Tuning a nanobody against the UPF0225 protein FHX52_1342

The target is the UPF0225 protein FHX52_1342, from Actinomycetes: MTLGGGSRVVPEGELCPCDSTLPYAACCGPLVAGERLASTAEQLMRSRYTAYAVGEALHGWRTWHPATRPERVTPDPATTWTGLTVLRVEGGGEDDETGVVEFVARWREPSAGRGARTGELHEVSRFGRRAGRWLYVDGDVG

The starting binder is a nanobody (VHH) of 114 residues: QVQLQESGGGLVQAGGSLRLSCAASGSILSYPETGWYRQAPGKQREFVAISLGMVLLYAGSVKGRFTISRDNAKNTVYLQMNSLEPEDTAVYYCNVKRFDDEYWGQGTQVTVSA

Structure prediction before any mutation:
């Protein structure tokens, strides 16, 4: 059942889009729904990736550090995200105040030529803890 | 090296629409961060809309009236501007960026008359 608003409903039992190999409901789902807070920067990063991949911009905006948050954030509709690989984690643990997560997200989009075009986004994302919550601060993309 | 050329600017009445284009000399797939900035006379350059990895970002000043898009096959970034207001008058620049590699276009003038 689709409720509108641009988000896709993730079927019960489906594996999490973040490629953790866990079901969505046992991985990013509760975080995307706002039912649980991330314990680490990596967990937050995975949940933000998943939220954008399923079209749930509210989670992305809600978990963006207020000092760096833009007025409006929307998932890029031209791109279908097809996988995630975390390359490096620095800090961002349960007792840390900052963290860095480096990852590659894979994407697909239609092209004018034959078949879908594919590629990768390489990002170094920075996170900070504010009032006990992990928040995305900013990142460099490549 | 990437060279960027904006087009589509001009004079338009308040309430009108324009679409800006930014043609790149090389593949924009190499630059996941692409965007539009503007600079009005006597003011600092401000971001307008950015495609940043997985998301599209918009400045509060555009109030939902503008849409960024890109056509990777044509190496072109677009800015659709609707419901234009006199305060949108500025030179609009496109920009592409990855890590330490950044390029700017020369700009295109948009003038919105009352």

All the complexes here are modelled, and the binding outcomes are predicted from them rather than measured. Residues are numbered sequentially along each chain, not by an antibody scheme.

The binder's CDR2 runs alongside a target strand, with Met54, Leu56 and Tyr58 making backbone hydrogen bonds to the target's Asp76, Thr74 and Arg72, respectively. Its side chains meet a largely aromatic target surface that includes Tyr49, Tyr52, Trp64 and Trp81. In CDR3, Arg98 and Phe99 lie against the target's C-terminal strand, Asp140 to Gly142. CDR1 reaches the same strand through Pro32, while its Leu29 rests on the target's Trp107 and Arg117. Each mutant is made from, and compared with, the best design so far, which we call the baseline.

If we introduce M54L and F99Q, the prediction is much looser binding. In the baseline, binder Met54 sits among the target's Tyr49, Tyr52 and Trp81, and binder Phe99 covers the target's His122 and C-terminal strand. The mutant cannot be placed reliably, so we have no new contacts to read. Trading an aromatic ring for a polar amide is the more drastic change, but either could be responsible.

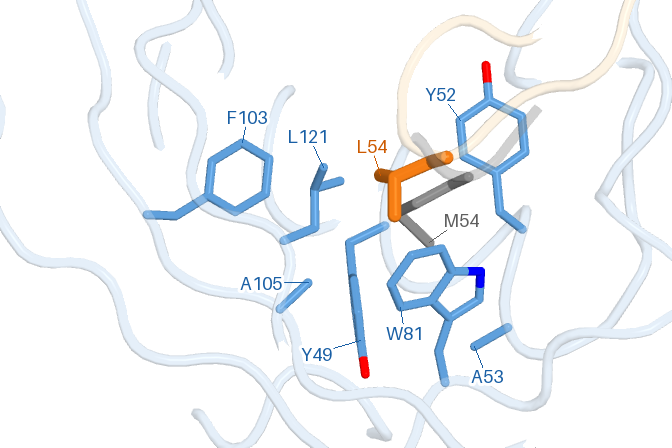
M54L near target Tyr49, Tyr52 and Trp81, with the old side chain gray, the new one orange and target residues blue. In every panel, a dashed line is a polar contact in that particular model; a bond that most other predictions lack is treated as absent in the text.

Once L29G and R98K are introduced, the modelled interaction weakens sharply, and no dependable pose remains. Glycine removes the side chain that lies on target Trp107 and Arg117, and it probably loosens CDR1. Lysine keeps the charge beside target Gly142 but lacks arginine's flat guanidinium group. We keep neither change.

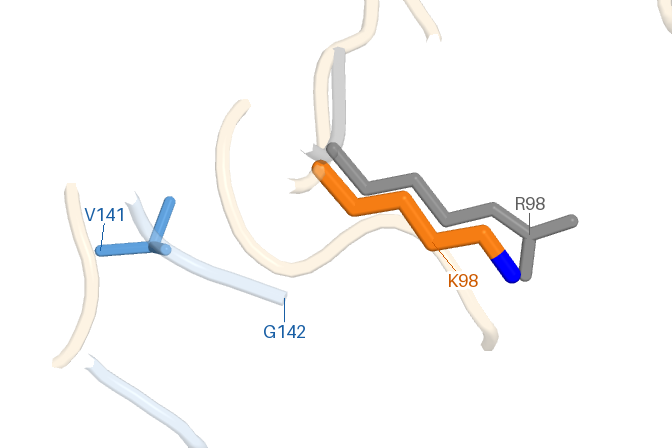
R98K beside target Val141 and Gly142.

Once P32S and G53Y are in the sequence, predicted affinity is far lower. Binder Pro32 normally nestles against target Leu121, Val141 and Gly142, while binder Gly53 only grazes the target. The mutant's position is uncertain. Serine gives up proline's rigidity and nonpolar surface, and tyrosine may be too large for a spot occupied by glycine. The baseline stays.

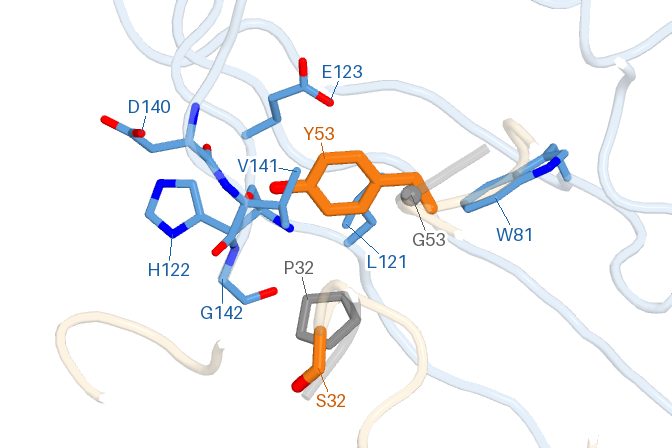
G53Y and P32S laid onto the baseline pose, with target Trp81, Leu121 and Val141.

With L52I and L56F, we can expect much looser binding. The original leucines touch target Val141 and Asp76, respectively, and the mutant gives no trustworthy complex. Both replacements are still hydrophobic, so the difficulty may be shape, either a branch nearer the backbone or a bulky ring. Both are set aside.

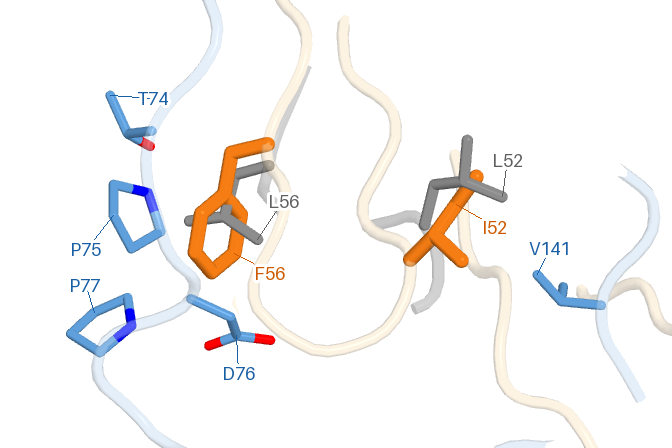
L56F and L52I on the baseline pose, with target Thr74, Asp76 and Val141.

Once P32L and F99E are introduced, the computed interaction weakens greatly, leaving the binder without a clear placement. Both original residues press on target Val141 and Gly142, so this mutant disturbs one patch from two loops. Glutamate would also bring a negative charge near target Asp140, which is plausibly repulsive. We stay with the baseline.

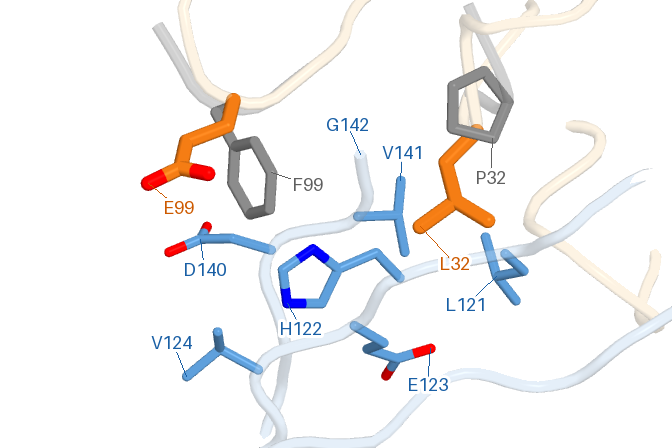
F99E and P32L on the baseline pose, with target Leu121, His122 and Asp140 to Gly142.

With S51K and R98L in the sequence, expected affinity is much lower. Binder Ser51 only brushes target Asp76, and binder Arg98 leans on target Gly142. We lack a reliable mutant structure, but a long lysine may not fit in serine's place, and leucine removes a positive charge near the target's acidic end. Neither goes forward.

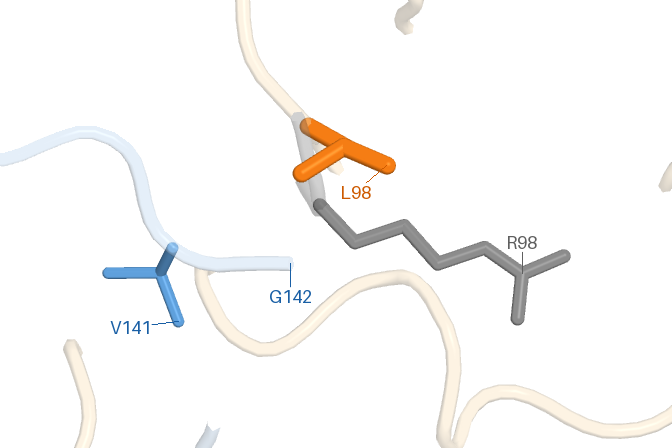
R98L next to target Val141 and Gly142.

If we introduce L56N and F99N, we see far looser predicted binding and no settled pose. In the baseline these positions make backbone hydrogen bonds to target Thr74 and Val141. Asparagine could make those too, which suggests that side-chain packing, or the backbone shape a side chain favors, also matters. The pair is dropped.

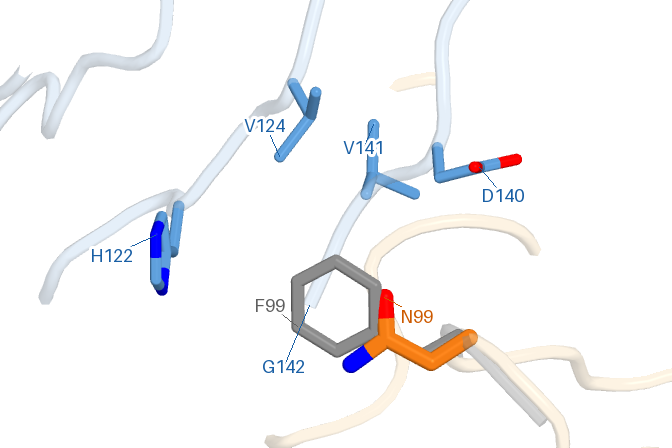
F99N on the baseline pose, with target His122, Asp140 and Val141.

Once L57K and A59G are introduced, the interaction is predicted to weaken severely. Binder Leu57 lies against target Trp64, Pro70 and Val73, whereas binder Ala59 hardly reaches target Glu71. The mutant has no convincing placement. A charge in that nonpolar patch is a likely cost, though glycine's flexibility could contribute. The baseline stands.

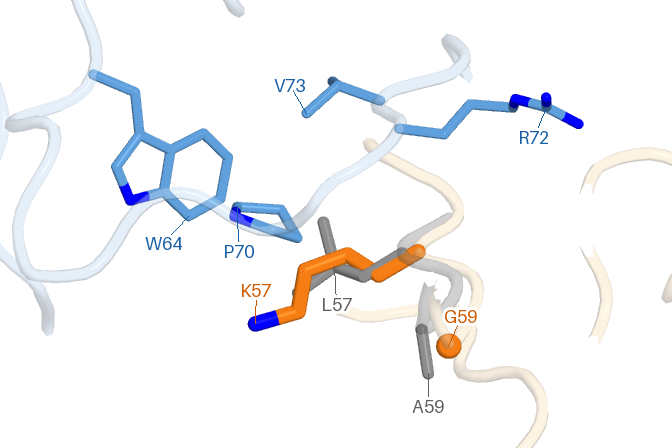
L57K and A59G with target Trp64, Pro70, Arg72 and Val73.

Once L56R and Y58I are in the sequence, computed affinity is far lower. Binder Leu56 and Tyr58 pair with the target's backbone and rest on its Asp76 and Arg72. An arginine near that aspartate looks attractive, but no credible complex emerges to support a salt bridge. Losing the tyrosine ring against target Arg72 may outweigh any benefit, and we keep neither change.

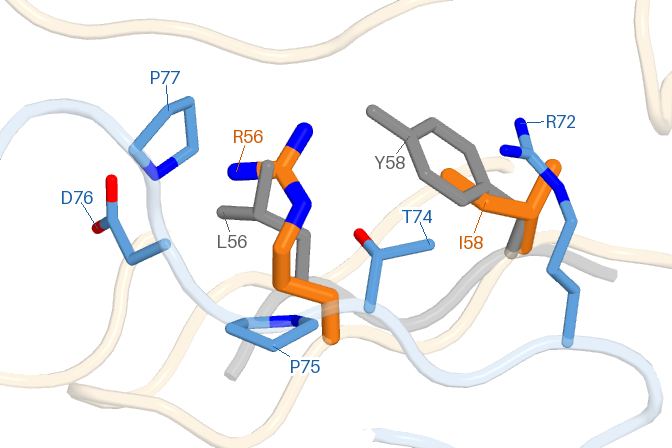
L56R and Y58I on the baseline pose, along target Arg72, Thr74 and Asp76.

Introducing M54I and Y58D gives much looser modelled binding, with the pose unresolved. Isoleucine branches close to the backbone and may fit among the target's aromatic rings less easily than flexible methionine. Aspartate complements the charge of target Arg72 but offers little of tyrosine's packing surface. We cannot separate the two effects, and the baseline holds.

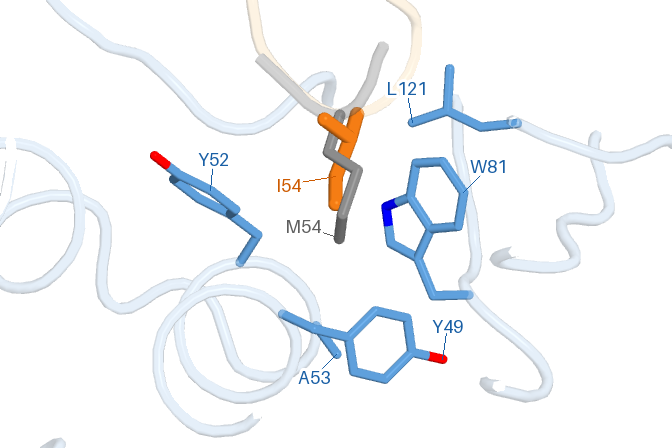
M54I among target Tyr49, Tyr52, Trp81 and Leu121.

Once L29Q and F99W are introduced, the predicted interaction weakens sharply. Glutamine puts a polar group where leucine meets target Trp107, and tryptophan enlarges the ring that lies on target His122 and Val141. With no reliable model of the bound mutant, the contacts cannot tell us which matters. This mutant is discarded.

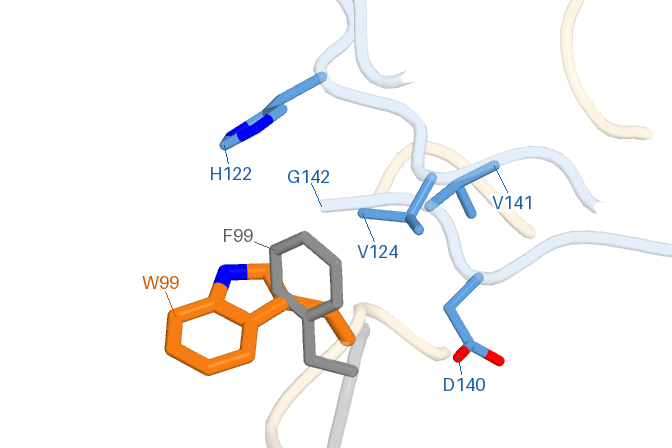
F99W on the baseline pose, with target His122, Val124 and Asp140 to Gly142.

With L29I and L52V in the sequence, modelled affinity is much lower, and the binder's placement is again uncertain. The baseline leucines contact target Trp107 and Arg117 in one case and target Val141 in the other. Both changes are chemically mild, and those contacts do not readily explain so large a loss. The starting design remains the baseline.

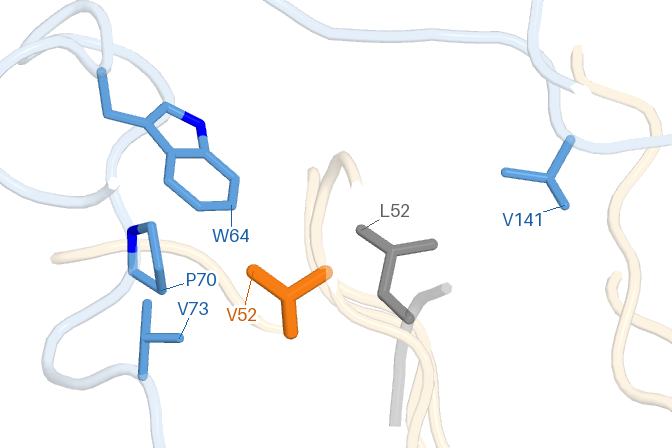
L52V with target Trp64, Pro70, Val73 and Val141.

If we introduce L29I and S30D, the prediction is tighter binding. Binder Ile29 keeps the contact with target Trp107 but not the one with Arg117, and binder position 30 makes no steady contact as either serine or aspartate. The contacts do not explain the gain, which might come from the shape or charge of CDR1. Since Ile29 is tolerated here, L52V becomes the likelier culprit in the previous mutant. L29I and S30D both enter the baseline.

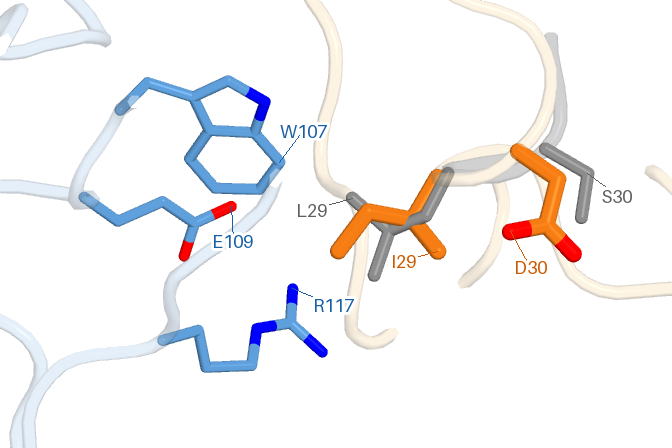
L29I and S30D near target Trp107, Glu109 and Arg117.

Once V55Q and D101E are introduced, the computed interaction weakens. Binder Val55 sits against target Tyr52 and Val73. Glutamine retains those contacts, reaches target Trp64 and adds a hydrogen bond to target Tyr52, while binder position 101 has no steady contact before or after. Added contacts need not be favorable overall: taking an amide out of water may cost more than the hydrogen bond repays, although an indirect effect of D101E is possible. Neither change is kept.

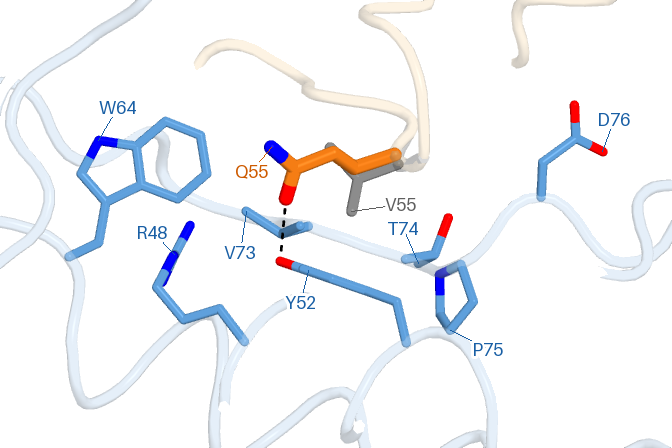
V55Q with target Tyr52, Trp64 and Val73.

Once M54L and L57A are in the sequence, predicted affinity is higher. Binder Leu54 keeps target Tyr52 and Trp81 and gains target Phe103 and Leu121, giving up Tyr49 and the backbone hydrogen bond to Asp76. Binder Ala57 retains only target Pro70, releasing Trp64 and Val73. The binder's Leu52 and Val55 now take up target Trp64, with Leu52 leaving target Val141. It looks as though the smaller residue at 57 lets CDR2 settle differently, though neither change is tested alone. The result also points to F99Q as the problem when it accompanied M54L. Both changes go forward.

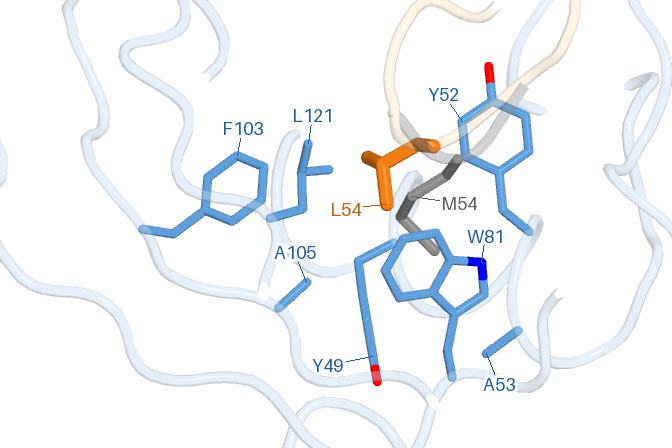
M54L with target Tyr52, Trp81, Phe103 and Leu121.

If we introduce L54V and R98Y, we can expect far looser binding, with no dependable pose. Valine may be too short to span target Tyr52, Trp81, Phe103 and Leu121 as leucine does, and it is beta-branched like the isoleucine tried earlier. Tyrosine, meanwhile, replaces the arginine beside target Gly142. Either could be costly, and the baseline is unchanged.

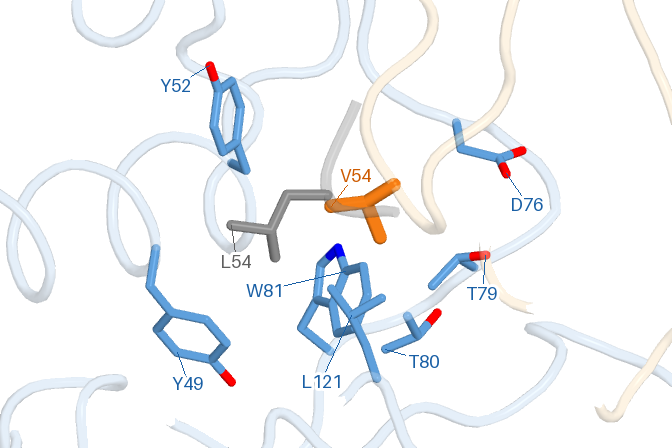
L54V on the baseline pose, with target Tyr49, Tyr52, Trp81 and Leu121.

Once E33K and F99W are introduced, the modelled interaction strengthens. Binder Glu33 scarcely meets target Val141, whereas Lys33 packs against it. The charge reversal may also suit the nearby target Asp140 and chain terminus, though no salt bridge is seen. Binder Trp99 preserves phenylalanine's contacts, including the backbone hydrogen bond to target Val141, and extends to target Val124. F99W fared badly alongside L29Q, so its companion change or the surrounding sequence probably makes the difference. Both changes join the baseline.

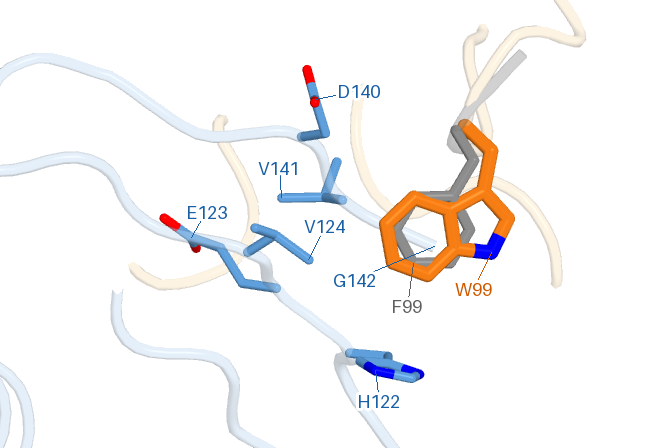
F99W against target His122, Val124 and Asp140 to Gly142.

Once D100S and D101A are in the sequence, expected affinity is essentially unchanged. Neither binder position holds a steady contact with the target, with or without its carboxylate, so these charges seem to matter little to the interface. We retain the baseline.

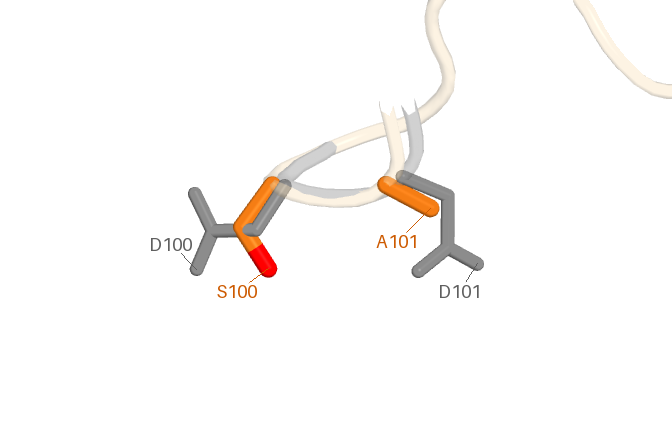
D100S and D101A, with no target residue close enough to be drawn.

The best design carries L29I, S30D, E33K, M54L, L57A and F99W. It is predicted to bind far better than the start, through a confidently modelled interface. Its sequence is: QVQLQESGGGLVQAGGSLRLSCAASGSIIDYPKTGWYRQAPGKQREFVAISLGLVLAYAGSVKGRFTISRDNAKNTVYLQMNSLEPEDTAVYYCNVKRWDDEYWGQGTQVTVSA

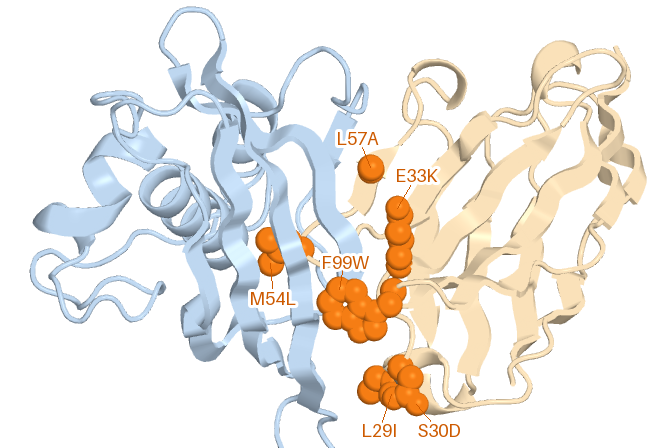
The whole final complex, with the target pale blue, the binder pale orange and side chains that differ from the start as orange spheres.

The predictions favor a binder that pairs with the target's backbone in two places and surrounds those pairings with well-fitted nonpolar side chains. In CDR2, Leu56 and Tyr58 hydrogen-bond to target Thr74 and Arg72. Leucine at binder position 54 fills the hydrophobic patch around target Trp81 and Phe103, the binder's Leu52 and Val55 share target Trp64, and in that setting a small alanine suffices at 57.

At the target's C-terminal strand, the favored arrangement is a large aromatic at binder position 99, supported by the binder's Pro32, Lys33 and Arg98. An aliphatic residue suits binder position 29, where isoleucine touches both target Trp107 and Arg117 in the final model, and the binder's framework Asn72 adds a hydrogen bond to target Glu109. Binder positions 100 and 101 appear tolerant.

The predictions argue against polar or charged replacements at binder positions 29, 55, 57 and 99, against beta-branched residues at 52 and 54, and against giving up the binder's Pro32, Leu56, Tyr58 or Arg98. Every change was tested with a partner, so these preferences are inferences. L29I, M54L and F99W each appear in both a much poorer mutant and an improved one, so what the predictions favor is a set of side chains that fit the target together.